Nanobody side chains at the surface of an XRE family regulator

The target was an XRE family transcriptional regulator from Empedobacter, possibly a single domain of it: MNHIKILYQKSGCKTIKEFSELVDVPKRTIEDYLYKENKLPLHIFIKVCTAIGIDFESWFNEQIKQ

The starting binder was a 124-residue nanobody: QVQLQESGGGLVQAGGSLRLSCAASGRTDDLWYMGWFRQAPGKEREFVAAVGLIEGDTYYADSVKGRFTISRDNAKNTVFLQMNSLKPEDTAVYYCAGLTSPKSNTPTGEWAYWGKGTQVTVSS

Co-folded model of the target and the binder:
Amino acid sequence: MNHIKILYQKSGCKTIKEFSELVDVPKRTIEDYLYKENKLPLHIFIKVCTAIGIDFESWFNEQIKQ
Amino acid sequence: QVQLQESGGGLVQAGGSLRLSCAASGRTDDLWYMGWFRQAPGKEREFVAAVGLIEGDTYYADSVKGRFTISRDNAKNTVFLQMNSLKPEDTAVYYCAGLTSPKSNTPTGEWAYWGKGTQVTVSS
Repeated sequence: MNHIKILYQKSGCKTIKEFSELVDVPKRTIEDYLYKENKLPLHIFIKVCTAIGIDFESWFNEQIKQ
Repeated sequence: QVQLQESGGGLVQAGGSLRLSCAASGRTDDLWYMGWFRQAPGKEREFVAAVGLIEGDTYYADSVKGRFTISRDNAKNTVFLQMNSLKPEDTAVYYCAGLTSPKSNTPTGEWAYWGKGTQVTVSS
């Protein structure tokens, strides 16, 4: 499972091309993270969060719910 | 399962320095990022700094930029927070935090781990 997939879903973008343009990361790079499930470098994670208006810190503050 | 243990907290005069350490143990191969948060009495917990365990890239809260430096050891199981030019406003419990791969697409917190915290007190 990969954080970039969750970020893509939260972005509301309909296509990877749209997401790539919104977050200013090359489409091939987005595809590699999505399909190869590679860990994101921190600076990419922050860049994507900032572009789609999500607080990076919220990923540490989530609570486990049953 | 990741266990995080902070050390290095204490009492220091304003203008002084401290170095915090956080050791990670357990299933650390899933760690993406490690970082520091802090909580002063009566305030919400706030982000301080993070480091990516893949490339060593860093990210800082504006309030600490230029004064604090986050780093990691070669084994990538320990991160450090070098705190310089300390101010009374930096007084807080400092928590180490780790972020791992999510278990599902839901925003549940099964990917965030926290240490017990270490007290930093900066006297004027």

The site comprised the target's N-terminal residues, the stretch from Asn38 to Ile46, and a C-terminal region bearing Phe56, Trp59 and Phe60. The nanobody's CDR1 and CDR2 loops mainly met the middle stretch, CDR3 reached both ends, and framework residues lay against the C-terminal helix.

All structures and binding outcomes here were computed predictions, not measurements. Numbering runs sequentially along each chain, without an antibody scheme, and residues belong to the binder unless assigned to the target. Each variant was built on the best design so far, called the parent.

1. Ala50→Asp, Glu55→Ile and Glu110→Tyr came first. Ala50 had grazed target Leu42, Glu55 had rested on target Pro41, and Glu110 had no steady partner. The predicted outcome was a large loss of affinity, so the starting design remained the parent. No reliable binding pose emerged, leaving the cause uncertain.

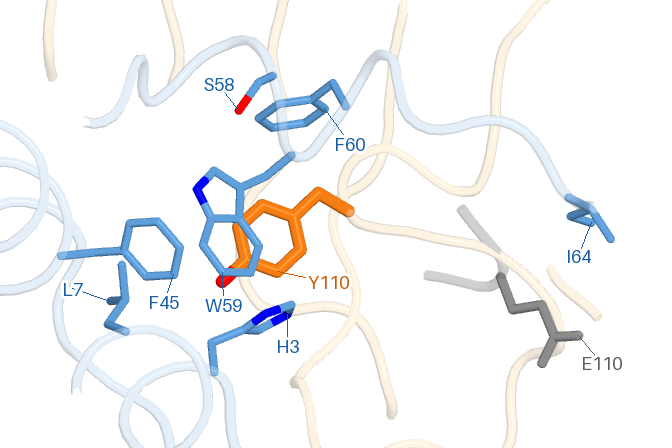
Glu110→Tyr is overlaid on the parent's pose near target Trp59 and Phe60, with the old side chain gray, the new one orange and target residues blue. In every panel, a dashed line is a polar contact in that particular model; the discussion ignores those that don't recur across predictions.

2. Glu55→Arg, Asp57→Tyr and Tyr59→Lys altered CDR2. Glu55 had touched target Pro41, Asp57 had hydrogen-bonded to the backbone of target Leu42 and His43, and Tyr59 had covered target Ile46 and Phe56. Together, the replacements appeared to disfavor modelled binding strongly. No dependable complex resulted, plausibly because polar anchoring and aromatic packing were disturbed at once.

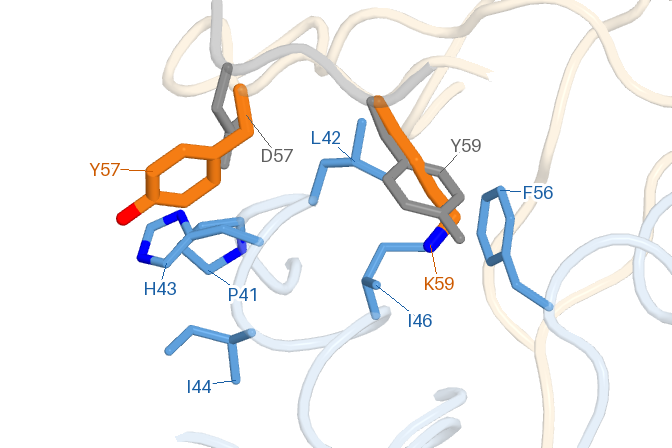
Asp57→Tyr and Tyr59→Lys are overlaid near target Leu42, His43, Ile46 and Phe56.

3. Ile54→Leu and Leu99→Ile accompanied Glu110→Gln. Ile54 had lain against target Lys39 and Leu40, and Leu99 against target His3, Trp59 and Phe60, while Glu110 was unengaged. This binder outperformed the parent in predicted affinity, and all three replacements were carried forward. Leu54 traded target Leu40 for Pro41, Ile99 kept the same partners, and Gln110 stayed free. Altered branching may have improved the hydrophobic fit, but no replacement was tested alone.

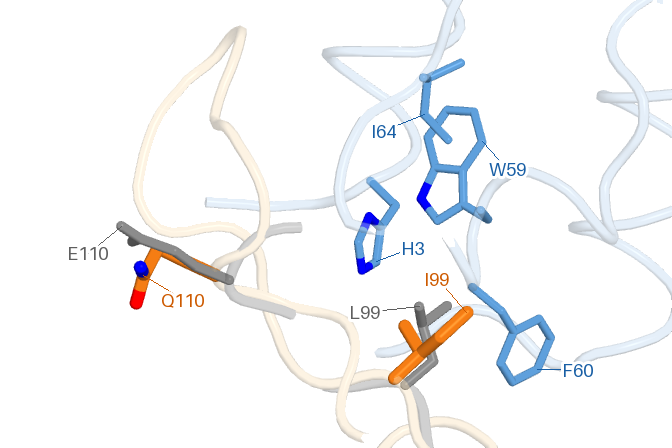
Leu99→Ile and Glu110→Gln appear with target His3, Trp59 and Phe60.

4. Leu31→Gly, Thr58→Tyr and Ser101→Ala spanned all three loops. Leu31 had made a backbone hydrogen bond to target Lys39, Thr58 had brushed target Leu42, and Ser101 had skimmed target Met1 and His3. Affinity was estimated to be far lower than the parent's. The hydrogen bond disappeared, Tyr58 gained nothing, and Trp111 lost target Trp59. Glycine's flexibility may have loosened CDR1.

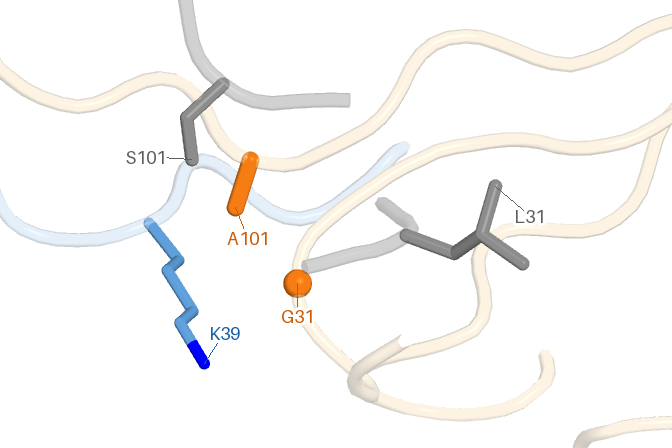
Leu31→Gly and Ser101→Ala appear with target Lys39.

5. Leu31→Glu, at the residue bonded to target Lys39, came with Ser104→Ile and Gly109→His. Ser104 had lightly touched target Met1 and Ile6, and Gly109 target Glu62 and Gln63. The prediction was a loss of affinity. Glu31 kept the backbone bond, but neither new CDR3 residue held a contact, and Ala97 and Trp111 lost target Phe60 and Trp59, respectively. The bulkier residues perhaps unsettled CDR3.

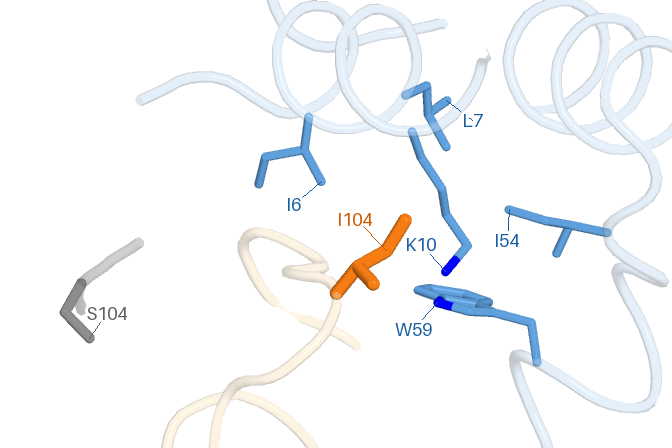
Ser104→Ile appears with target Ile6, Leu7 and Lys10.

6. Asp57→Thr and Tyr59→Arg changed the residues that had bonded to target Leu42 and His43 and covered target Ile46 and Phe56. The pair was predicted to disfavor binding strongly, and the binder could not be placed with confidence. Threonine lacks aspartate's carboxylate, and charged arginine probably suited the hydrophobic patch poorly.

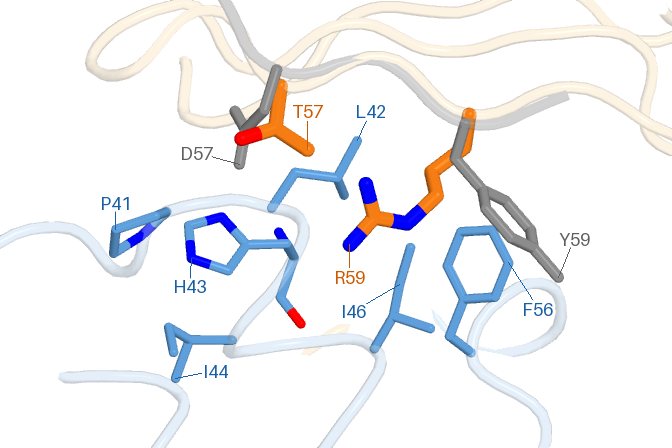
Asp57→Thr and Tyr59→Arg are overlaid near target Leu42, His43, Ile46 and Phe56.

7. Trp32→Tyr was paired with Asn105→Thr. Trp32 had spanned target Asn2, His3, Lys39 and Leu40, while Asn105 had met target Met1 and Lys5. In the model, this binder fell far short of the parent. Tyr32 no longer reached target Asn2, Thr105 was unengaged, and Leu54 lost target Pro41. These losses apparently outweighed new packing between Ala50 and target Phe56.

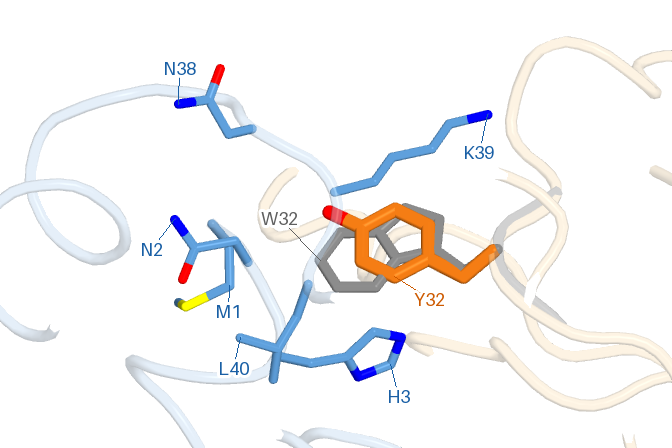
Trp32→Tyr appears with target Asn2, His3, Lys39 and Leu40.

8. Leu31→Phe, Gly35→Glu and Asp57→Thr came together. Leu31 had bonded to target Lys39, Gly35 had grazed target Phe60, and Asp57 had held target Leu42 and His43. Estimated affinity was far below the parent's. In a different pose, Glu35 took over the hydrogen bonds of Asp57, while Phe31 and Thr57 had no steady partners. This suggested that the target's backbone there attracted a carboxylate, although supplying one from elsewhere did not compensate.

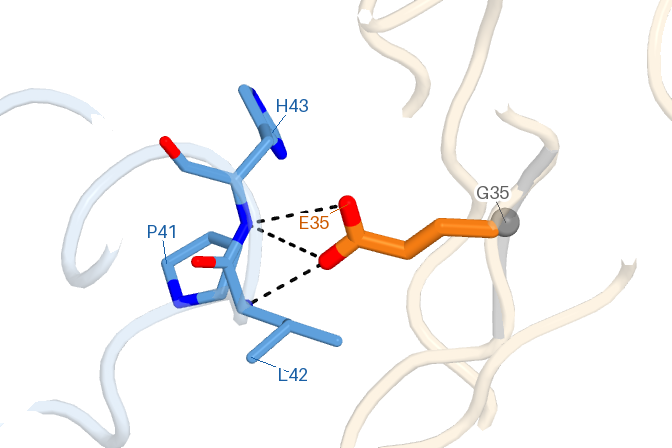
Gly35→Glu appears with target Pro41, Leu42 and His43.

9. Leu31→Tyr, Ile99→Trp and Lys103→Trp added aromatic rings. Leu31 had bonded to target Lys39, Ile99 had nestled among target His3, Trp59 and Phe60, and Lys103 had been free. The computed outcome was a large drop in affinity. Tyr31 kept the bond and Trp103 reached target Glu37, but the pose shifted. Trp99 exchanged target Trp59 for Gln63, and Phe37 lost target Phe60. Tryptophan may have been too bulky at position 99.

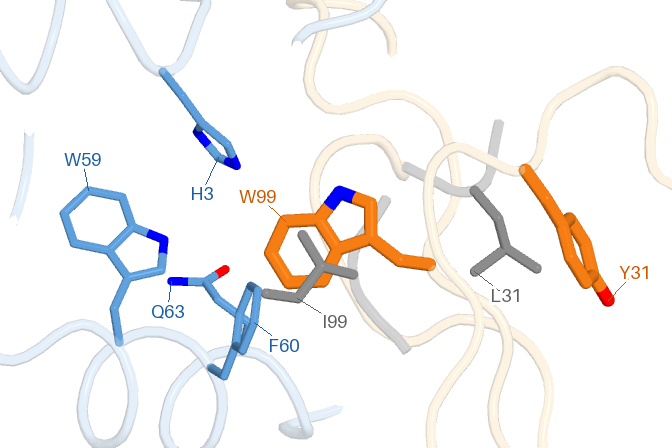
Ile99→Trp and Leu31→Tyr appear with target His3, Trp59, Phe60 and Gln63.

10. Tyr33→Asp accompanied Ser104→Phe. Tyr33 had hydrogen-bonded to the backbone of target Leu40 and leaned on target Leu42 and Phe45, whereas Ser104 had only brushed target Met1 and Ile6. The combination appeared to weaken modelled binding greatly. The binder adopted another pose, with Asp33 retaining only target Leu42 and Phe104 grazing target Glu37. A short, charged side chain probably could not replace tyrosine's reach and hydrophobic surface.

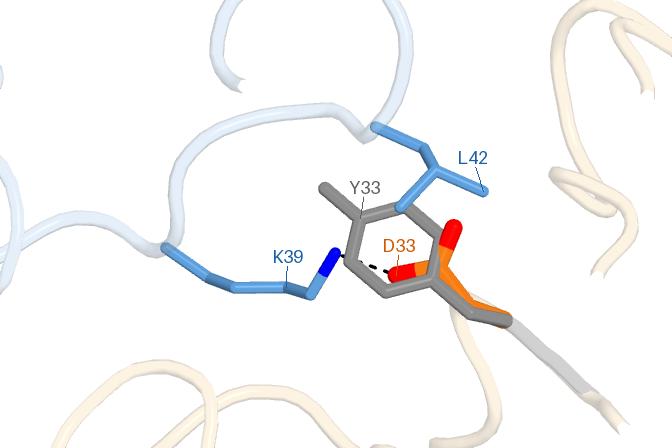
Tyr33→Asp appears with target Lys39 and Leu42.

11. Val51→Pro joined Ile99→Val and Pro102→Thr. Val51 had skimmed target Leu42, Ile99 had contacted target His3, Trp59 and Phe60, and Pro102 had covered target Met1, Asn2, His3 and Ile6. This binder was predicted to underperform the parent by a wide margin. Without a reliable pose, contacts offered no explanation, though proline might have distorted the strand entering CDR2.

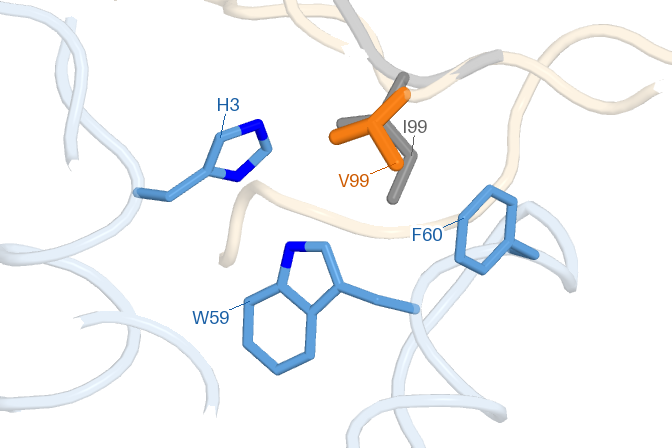
Ile99→Val is overlaid near target His3, Trp59 and Phe60.

12. Pro102→Ile and Ala112→Ser altered CDR3, where Pro102 had covered the target's N-terminus and Ala112 had touched target Phe60. Affinity was estimated to be higher than the parent's, and this variant became the new parent. Ile102 bridged target Asn2, His3 and Ile64. Ser112 kept alanine's packing and added a hydrogen bond to the backbone of target Phe60, while Tyr33 gained target Phe56. The new hydrophobic contacts, the small hydroxyl or both could have helped.

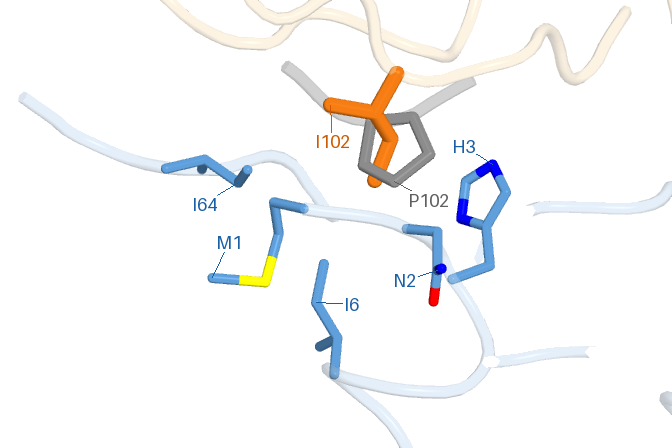
Pro102→Ile appears with target Asn2, His3 and Ile64.

13. Trp32→Ser, Trp111→Thr and Ser112→Ile followed. Trp32 had covered target His3 and Asn38 to Leu40, Trp111 had spanned target His3, Ile6, Trp59 and Glu62 to Ile64, and Ser112 had bonded to target Phe60. The predicted result was a large loss of affinity. In a shifted pose, Ser32 scarcely reached target Lys39, Thr111 held nothing, and Ile112 met target Gln63 instead. Small side chains probably could not replace the broad indole surfaces.

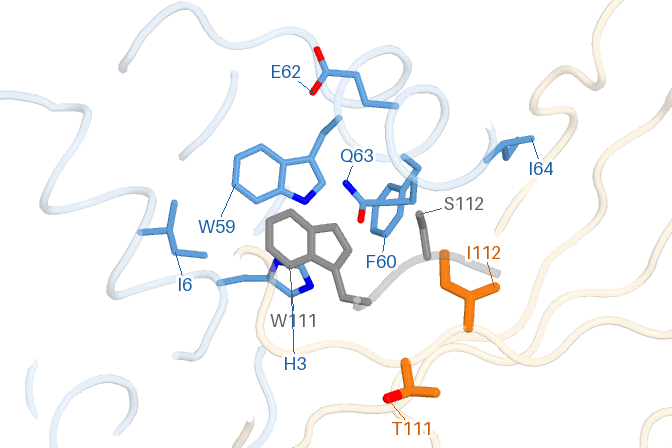
Trp111→Thr and Ser112→Ile appear with target Trp59, Phe60 and Gln63.

14. Leu31→Glu and Tyr33→Gly came with Thr108→Leu. Leu31 had bonded to target Lys39, Tyr33 had engaged target Leu40, Leu42, Phe45 and Phe56, and Thr108 had brushed target Ile64 and Gln66. Jointly, they were predicted to disfavor binding strongly. The pose moved, and positions 31 and 33 lost their contacts. Leu108 found target His3 and Trp59, apparently too little to offset the disruption of CDR1.

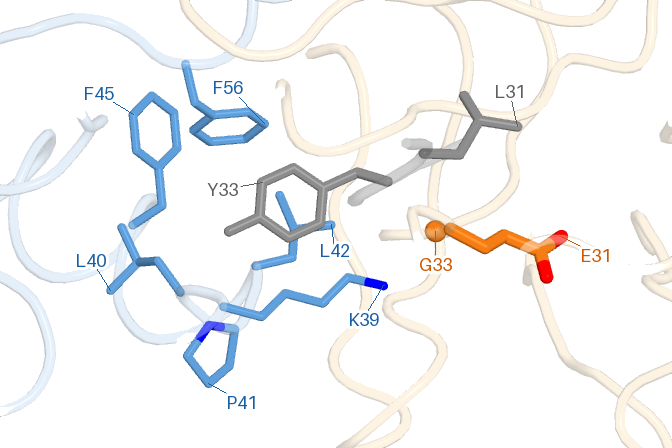
Tyr33→Gly and Leu31→Glu appear with target Lys39, Leu40, Leu42 and Phe45.

15. Ala50→Trp, Leu54→Ile and Ile102→Tyr were combined. Ala50 had grazed target Leu42 and Phe56, Leu54 had met target Lys39 and Pro41, and Ile102 had bridged target Asn2, His3 and Ile64. In predicted binding, this variant trailed far behind the parent. No trustworthy pose emerged, so crowding by either new ring remained only a possibility.

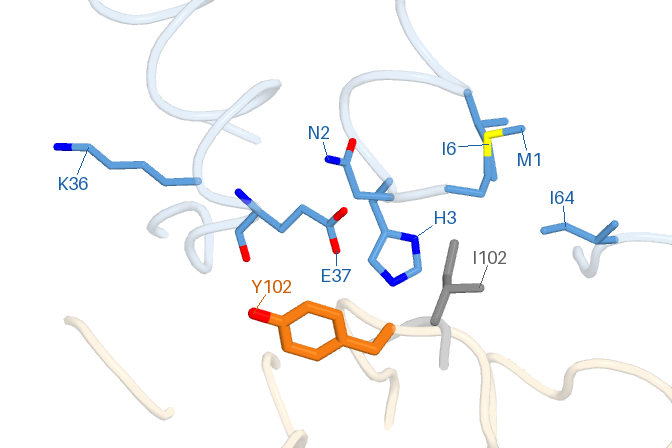
Ile102→Tyr is overlaid near target Asn2, His3 and Ile64.

16. Trp32→Glu and Trp111→Tyr replaced two rings that had touched target His3. Trp32 had also covered the target's Lys39 loop, and Trp111 had hydrogen-bonded to the backbone of target Trp59 and Glu62. Estimated affinity was lower than the parent's. The pose shifted, Glu32 kept only target Lys39, and Tyr111 touched target His3 and Gln63, bonding to the latter. Tyrosine seemed to preserve only part of tryptophan's role.

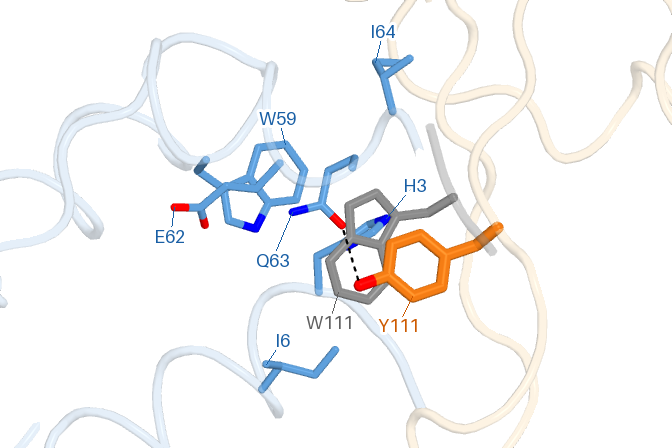
Trp111→Tyr appears with target His3, Trp59, Glu62 and Gln63.

17. Asp57→Glu was paired with Thr108→Val. Asp57 had bonded to target Leu42 and His43, while Thr108 had skimmed target Ile64 and Gln66. The prediction was a large loss of affinity, with no dependable pose. Glutamate kept the charge, so its extra length may have misplaced the carboxylate, although an effect of Val108 could not be excluded.

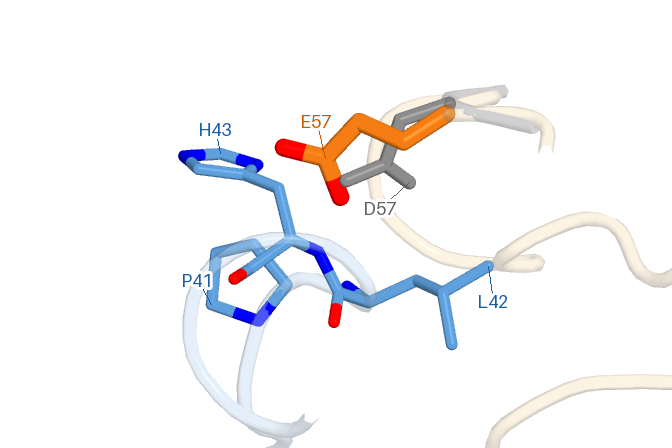
Asp57→Glu is overlaid near target Pro41, Leu42 and His43.

The best design overall was variant 12, carrying Ile54→Leu, Leu99→Ile, Pro102→Ile, Glu110→Gln and Ala112→Ser. Its interface was modelled with confidence, and its predicted binding was far better than the starting design's.

Its sequence was: QVQLQESGGGLVQAGGSLRLSCAASGRTDDLWYMGWFRQAPGKEREFVAAVGLLEGDTYYADSVKGRFTISRDNAKNTVFLQMNSLKPEDTAVYYCAGITSIKSNTPTGQWSYWGKGTQVTVSS

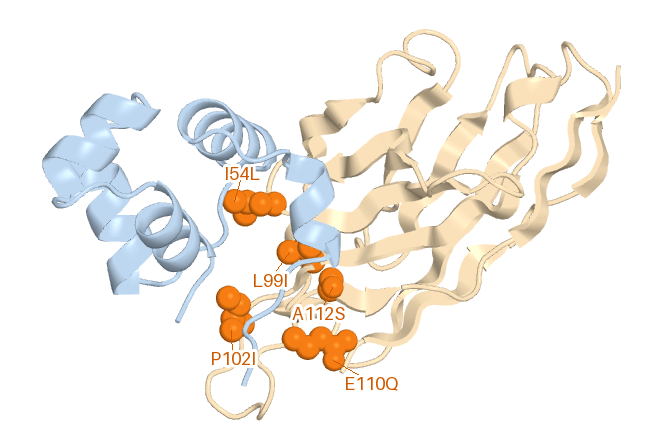
The final complex shows the target in pale blue and the binder in pale orange, with side chains that differ from the start as orange spheres.

Against this target, the predictions favored a short carboxylate at binder position 57, facing the backbone of target Leu42 and His43. They favored aromatics over the hydrophobic surfaces: Trp32 at the target's Lys39 loop, Tyr33 and Tyr59 around target Phe56, and Trp111 beside target Trp59. Medium aliphatic side chains suited positions 54, 99 and 102, and a small hydrogen-bonding residue suited 112, although replacements were only ever tested in groups. The predictions argued against replacing Leu31 or Asp57, shrinking the interface aromatics, or putting large rings at positions 50, 99 and 102.